Designing a nanobody against TusB, swap by swap

The target is the sulfurtransferase complex subunit TusB from Halomonas: MLHILNQRVDANCATNMLRVVAKSDEVVLIEKAVQACLKPEWTGFEQCKGRVYLLQEDLASRGLIDVAKRQTFSIVDMAGFLALSERHEQCVTWY

The starting nanobody, numbered sequentially and not by an antibody scheme, is: EVQLVESGGGVVQPGGSLRLSCVASRISFGIVFMAWYRQTPGNQRDWLATIFGEVFKYYADSVKGRFTVSRDNAKNTVYLQMNSLRPEDTALYYCRDLETKYWGQGTLVTVSS

A model of the two together, with the target as the first chain:
Amino acid sequence: MLHILNQRVDANCATNMLRVVAKSDEVVLIEKAVQACLKPEWTGFEQCKGRVYLLQEDLASRGLIDVAKRQTFSIVDMAGFLALSERHEQCVTWY
Amino acid sequence: EVQLVESGGGVVQPGGSLRLSCVASRISFGIVFMAWYRQTPGNQRDWLATIFGEVFKYYADSVKGRFTVSRDNAKNTVYLQMNSLRPEDTALYYCRDLETKYWGQGTLVTVSS
């Protein structure tokens, strides 16, 4: 399952998402959620190590591309996000 | 199960405009995550635009500034407003529910003089 979060990672929906993320699930952060690159201590990064992706378009609009690259976060553009979603039977949105 | 029905295709001159509609039946539509694609003969479907909720919209570079995606939740409908149409926009246009992965049947757009 692919989980998609558009809120800040301290929001209730982010906490609820982390309660149900399975080992085979992946997470994409969009909109406000890409600001998590400024919070590398967020438990979701450790819990979902190697399975969290940040949307490039939303990083770019916030001037966060270089921060995300320096922290070695995984970045996908919209085409890459759609390809990622095809690896999963379902996507769930958290907002 | 979800059924998606596209409409609004037709023949238009270069520089013209069309509005496509994607109507969802059943319960799962009107959730959050819809996209528009198009396909020309012999090619794979190309992504055009994505709408997440009511305000978050993303566009492929080839249509940015010309196409606008929107929704009307009361009608369970997603729209694609296509302006400044070019012959290269001639294609079969599909909507997709990105959560359930269902496709619509497609609506044909032809741009010719």
């Amino acid at each position: 399952m692919l989980h998609i979060l558009n809120q800040r990672v301290d929001a209730n929906c982010a906490t609820n998402m982390l309660r149900v993320v399975a080992k085979s699930d992946e997470v994409v952060l969009i909109e406000k959620a890409v600001q998590a690159c400024l919070k590398p201590e967020w438990t979701g990064f450790e819990q979902c190590k190697g399975r969290v992706y940040l949307l490039q378009e939303d990083l770019a609009s916030r001037g966060l591309i270089d921060v995300a690259k320096r922290q070695t976060f995984s970045i996908v553009d919209m085409a890459g996000f759609l390809a990622l979603s095809e690896r999963h039977e379902q996507c769930v949105t958290w907002y | 199960e979800v059924q998606l029905v596209e409409s609004g295709g037709g023949v238009v001159q270069p520089g013209g405009s069309l509005r496509l509609s994607c109507v969802a039946s059943r319960i799962s539509f009107g959730i959050v995550f819809m996209a528009w694609y198009r396909q020309t003969p012999g090619n794979q479907r190309d992504w055009l635009a994505t709408i997440f909720g009511e305000v978050f919209k993303y566009y492929a570079d080839s249509v940015k500034g010309r196409f606008t995606v929107s929704r009307d939740n009361a009608k369970n409908t997603v729209y694609l407003q296509m302006n400044s149409l070019r012959p290269e926009d001639t294609a079969l246009y599909y909507c997709r529910d990105l959560e359930t992965k269902y496709w619509g049947q497609g609506t044909l757009v032809t741009v010719s003089s």

Every structure and result below reflects a model's prediction of the interface, and none comes from an experiment.

What happens when G53V adds a small branched side chain to the binder's CDR2?

Result: Predicted binding is about the same. Glycine has no steady contact, and valine only grazes target Y95, while binder F33 and E99 stop packing against target T93. The starting design remains the baseline, the best design so far.

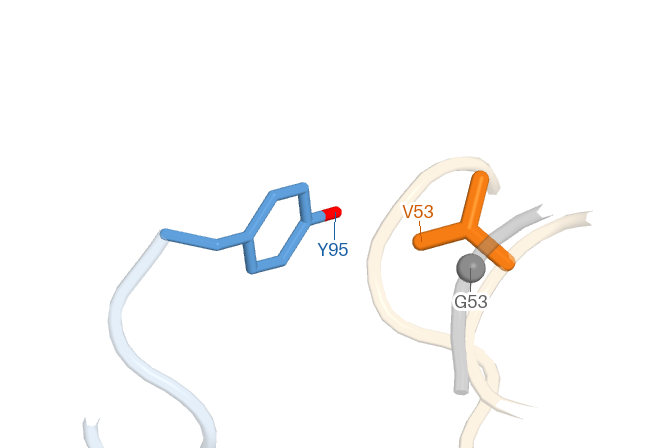
G53V is shown beside target Y95, with the old residue gray, the new one orange and the target blue. The close-ups each come from a single predicted structure, whose polar contacts are dashed; the text follows the consensus of the predictions, so the two can differ.

How does F33Y, which adds a hydroxyl to a CDR1 ring, fare?

Result: Predicted binding is weaker. Tyrosine keeps phenylalanine's contacts with target I4 and F81 but loses T93, and binder E99 loses packing and a hydrogen bond there too. The hydroxyl may fit poorly in this largely nonpolar spot, and the swap is dropped.

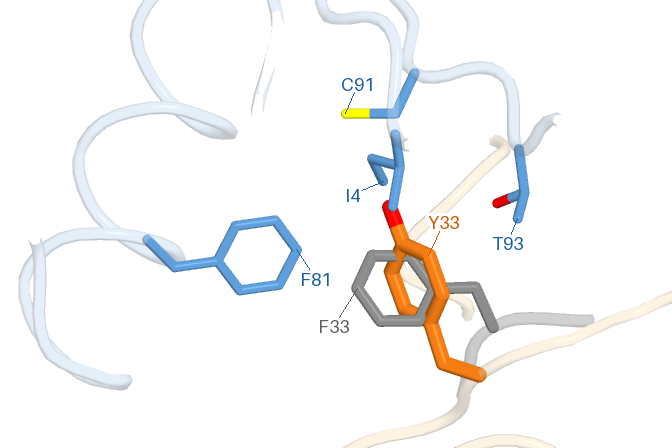
F33Y is shown with target I4, F81, C91 and T93.

What about F33I/Y58H, which puts smaller side chains in CDR1 and CDR2?

Result: Predicted binding is much stronger, and this variant becomes the baseline. Binder I33 touches target F81 and T93 but not I4. Binder H58 keeps target E57 and M78, giving up tyrosine's packing on L55 and D58 and its hydrogen bond to D58. These losses do not explain the gain, and neither swap can be credited alone.

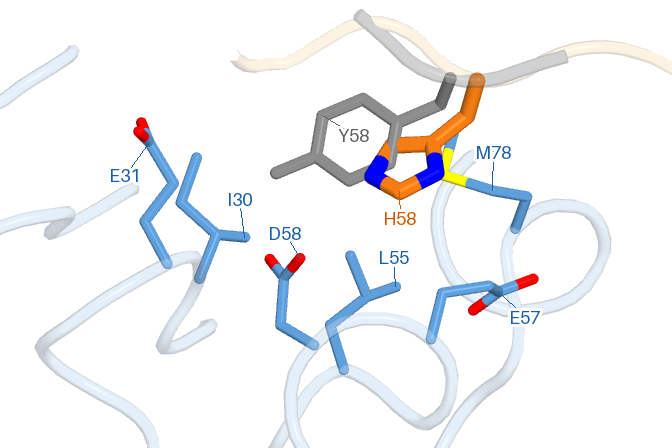
Y58H is shown with target I30, E31, L55, E57, D58 and M78.

In CDR3, what does E99N do by trading an acid for a shorter, neutral amide?

Result: Binding is predicted to be stronger, so E99N joins the baseline. Asparagine preserves the backbone pairing with target C91 and a hydrogen bond to T93, and adds a bond to the C91 backbone, though other T93 contacts go. The backbone of binder I31 now bonds to target T93, while binder I33 leaves target F81. The short amide seems well matched to this target strand.

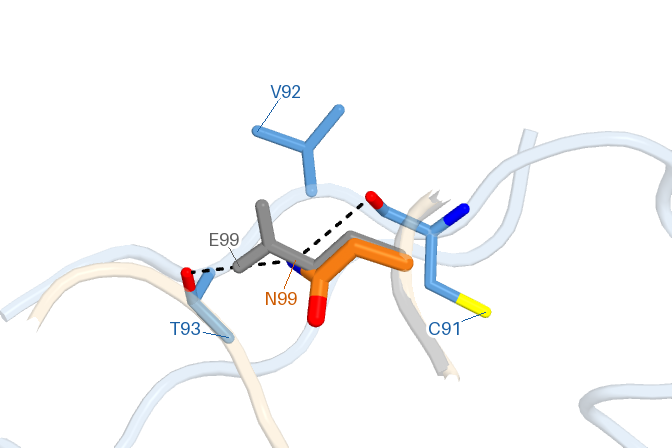
E99N is shown with target C91, V92 and T93.

What follows when F56Y adds a hydroxyl in CDR2?

Result: Predicted binding is much weaker, and F56 stays. Phenylalanine rests on target I30, E31 and L55. Tyrosine exchanges L55 for packing and a hydrogen bond with target D58, and binder N99 loses its bond to target T93. The new polar contact apparently cannot repay those losses.

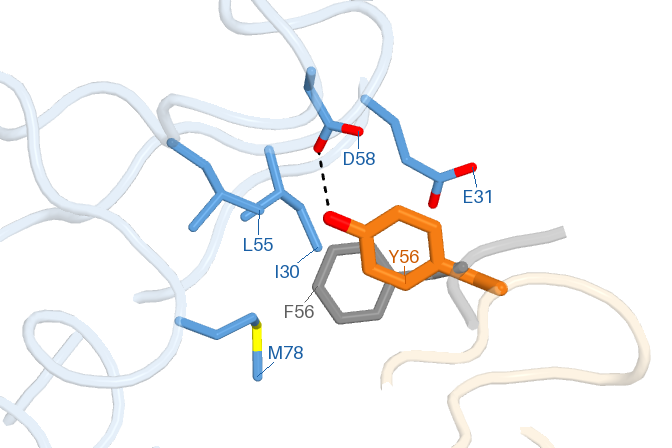
F56Y is shown with target I30, E31, L55, D58 and M78.

Suppose F56N/H58Y places an amide at binder position 56 and restores tyrosine at 58?

Result: The variant is set aside with much weaker predicted binding. Binder Y58 recovers its original contacts, but N56 holds only target E31, with a hydrogen bond, and lets go of I30 and L55. Lost nonpolar packing is a plausible cause, although the two swaps are not separated here.

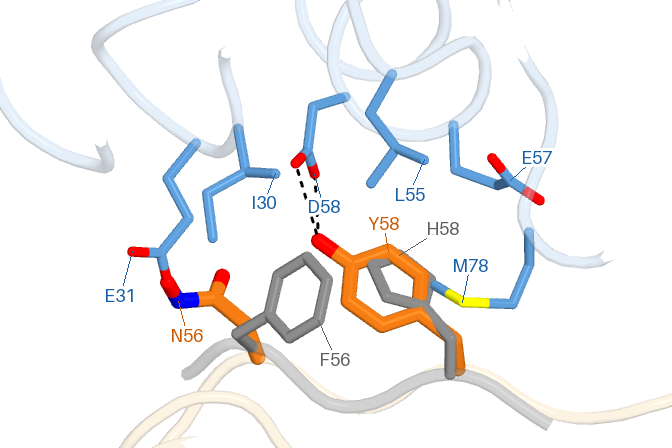
F56N/H58Y is shown with target I30, E31, L55, E57, D58 and M78.

Does G30S, a small polar addition to CDR1, change anything?

Result: Predicted binding holds roughly level. Glycine only brushes target Y95 and serine finds no steady partner, which suggests a position on the rim of the interface. The baseline is unchanged.

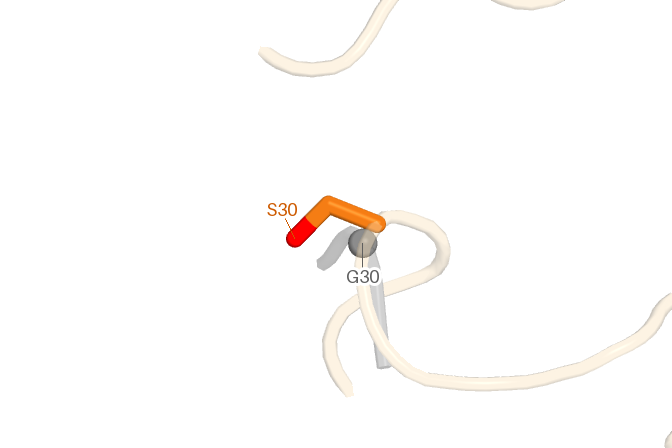
G30S is shown with no target residue near enough to draw.

How does the target respond to F56R, a positive charge in CDR2?

Result: Much weaker binding is predicted, and the baseline stands. Arginine forms a salt bridge with target D58 but abandons the ring's packing on I30, E31 and L55. Binder I31 and I33 also lose their contacts with target T93. Charge pairing appears to be a poor substitute for covering this patch.

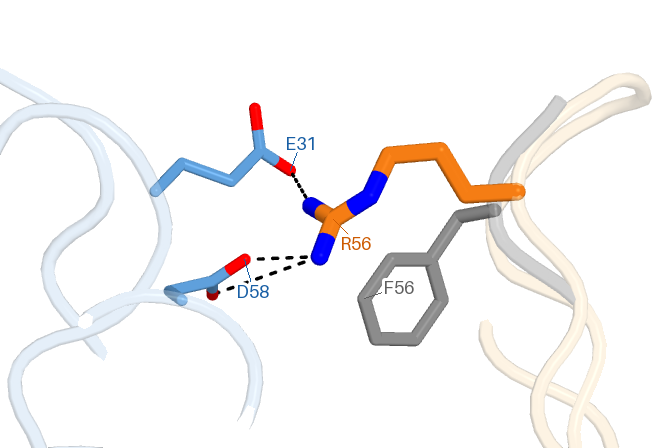
F56R is shown with target E31 and D58, the old binder laid onto the new pose.

What comes of trimming two binder side chains with I33V/F56S?

Result: Predicted binding becomes much weaker, so neither swap is kept. In the current baseline, binder I33 sits against target I4 and T93, which valine hardly reaches. Binder S56 hydrogen-bonds to target E31 but loses I30 and L55. Both swaps remove nonpolar contact, and either could contribute.

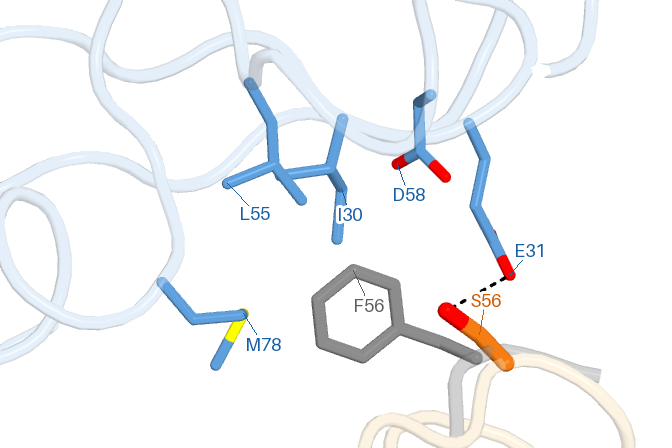
F56S is shown with target I30, E31, L55, D58 and M78.

What if F52S/N99W removes an aromatic side chain from CDR2 and adds one to CDR3?

Result: Predicted binding is much weaker, and the pair is discarded. The variant cannot be placed reliably on the target, so its contacts are unknown. In the baseline, binder F52 lies against target N6, I30, T93 and Y95, and binder N99 bonds to target C91 and T93. Disturbing either site might be enough.

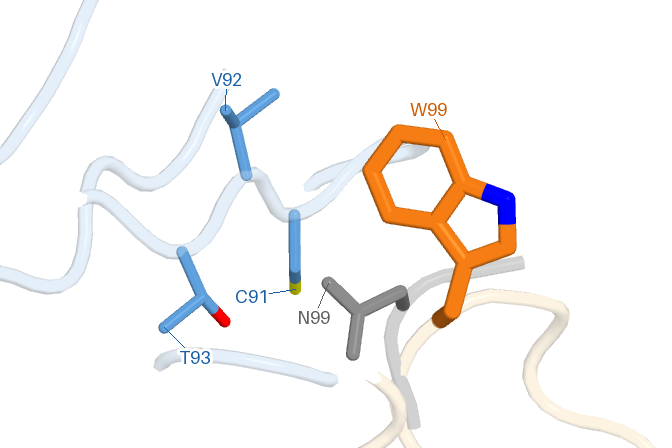
N99W is shown with target C91, V92 and T93.

Where does N99H/T100N, a change to neighboring CDR3 residues, lead?

Result: It gives weaker predicted binding and is not carried forward. Histidine lies along target C91, V92 and T93 and still bonds to T93, but both hydrogen bonds to the C91 backbone disappear. Binder position 100 loses only a faint contact with target E89. The broken strand pairing is the likelier cause, though it is not isolated.

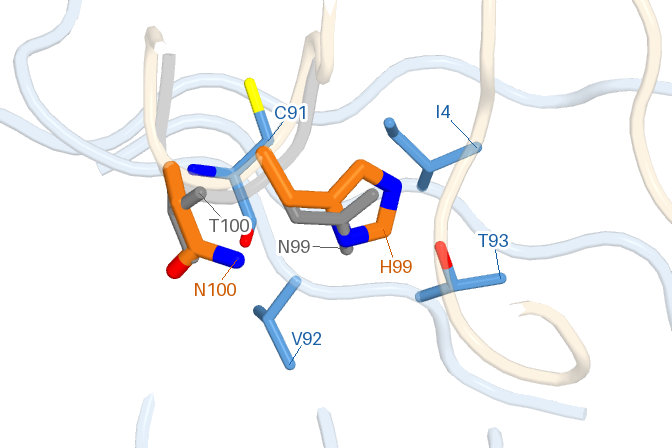
N99H/T100N is shown with target I4, C91, V92 and T93.

What happens when G30S/I31G moves the CDR1 glycine along by one place?

Result: Predicted binding is stronger, making this the new baseline. Binder S30 just skims target Y95. Binder G31 gives up isoleucine's packing on Y95 but retains the backbone hydrogen bond to target T93. Since G30S alone made little difference, I31G probably drives the gain, perhaps by letting the loop settle with less strain.

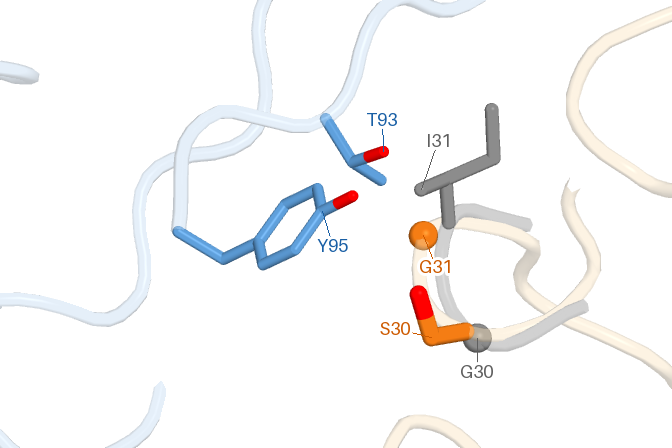
G30S/I31G is shown with target T93 and Y95.

How about G31N/R96K, with an amide in CDR1 and a different basic residue in CDR3?

Result: Binding is predicted to be weaker, and the baseline stays. Binder N31 keeps the backbone bond to target T93 and adds packing and a hydrogen bond with Y95. Binder K96 maintains the salt bridge to target E86, while binder K101 stops packing on target S85. The contacts offer no clear explanation for the decline.

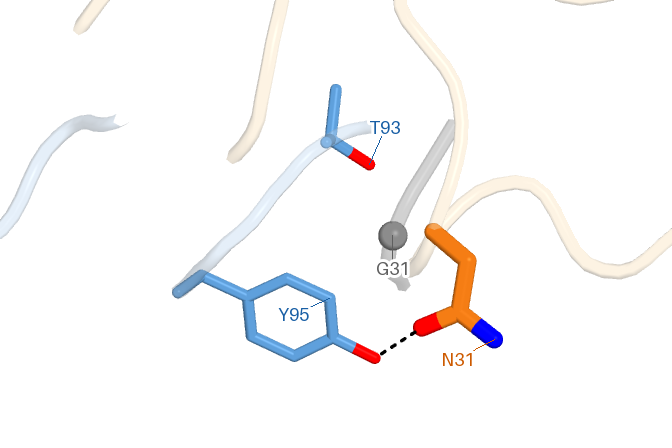
G31N is shown with target T93 and Y95.

What does a negative charge in CDR1, from S30D, bring?

Result: There is little change in predicted binding, so S30 remains. Aspartate rests against target Y95, which serine only grazed, yet the closer contact brings no evident benefit.

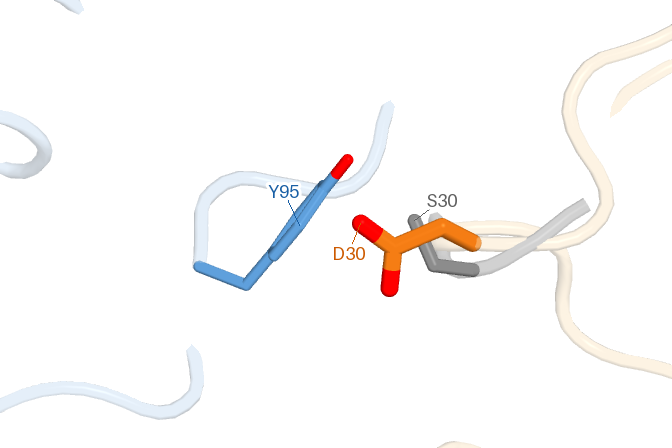
S30D is shown beside target Y95.

What if I33G/L98K removes a CDR1 side chain and puts a charge in CDR3?

Result: Predicted binding is much weaker, and both swaps are dropped. No dependable arrangement of the complex emerges. Glycine has nothing to replace isoleucine's packing on target I4 and T93, and lysine puts a charge where leucine lightly met target L82 and C91. Either could be responsible.

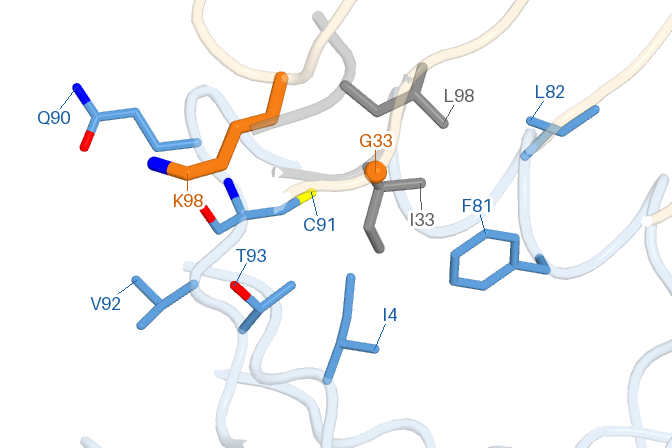
I33G/L98K is laid onto the earlier design's pose, with target I4, F81, L82, Q90, C91, V92 and T93.

How does F52M/L98P fare, with a flexible side chain in CDR2 and a proline in CDR3?

Result: The prediction is for much weaker binding, leaving the baseline in place. Methionine keeps target T93 but loses the ring's contacts with N6, I30 and Y95. Proline only brushes target L82 and S85, and the adjacent binder N99 loses its backbone pairing with target C91. Both reduced packing and a distorted CDR3 backbone are plausible causes.

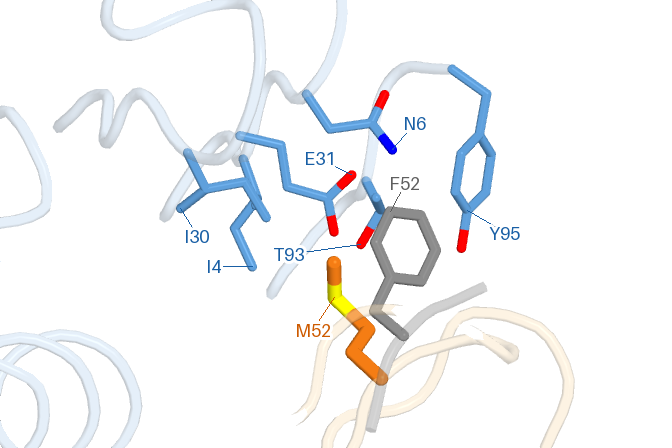
F52M is shown with target I4, N6, I30, E31, T93 and Y95.

The best design overall carries G30S/I31G/F33I/Y58H/E99N, with a confidently modelled interface and much stronger predicted binding than the start: EVQLVESGGGVVQPGGSLRLSCVASRISFSGVIMAWYRQTPGNQRDWLATIFGEVFKHYADSVKGRFTVSRDNAKNTVYLQMNSLRPEDTALYYCRDLNTKYWGQGTLVTVSS

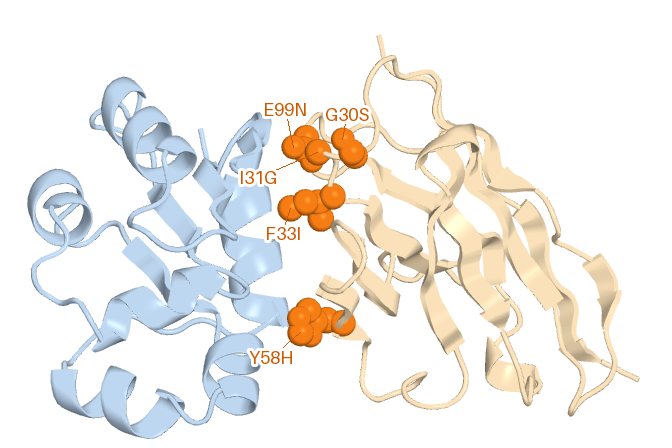
The final complex is shown with the target pale blue, the binder pale orange and the side chains that differ from the start as orange spheres.

Against TusB, the predictions favor nonpolar packing combined with hydrogen bonds along a target strand. Binder F56 covers target I30, E31 and L55, and binder F52 covers target N6, I30, T93 and Y95. Isoleucine at binder position 33 and histidine at 58 are favored as a pair. Binder W47 and T50, never varied, rest on target M78, with W47 also reaching L82.

On the polar side, the predictions favor asparagine at binder position 99, paired with the backbone of target C91, and glycine at 31, whose backbone bonds to target T93. Binder R96 forms a salt bridge with target E86, and binder K101 bonds to the backbone of target S85 and H88. Binder position 30 tolerates glycine, serine or aspartate.

The predictions argue against polar or charged replacements for binder F56, even when they add a bond, and against tyrosine at 33. With less certainty, because those swaps came in pairs, they also discourage shrinking I33, replacing F52 or L98, and putting a ring at 99.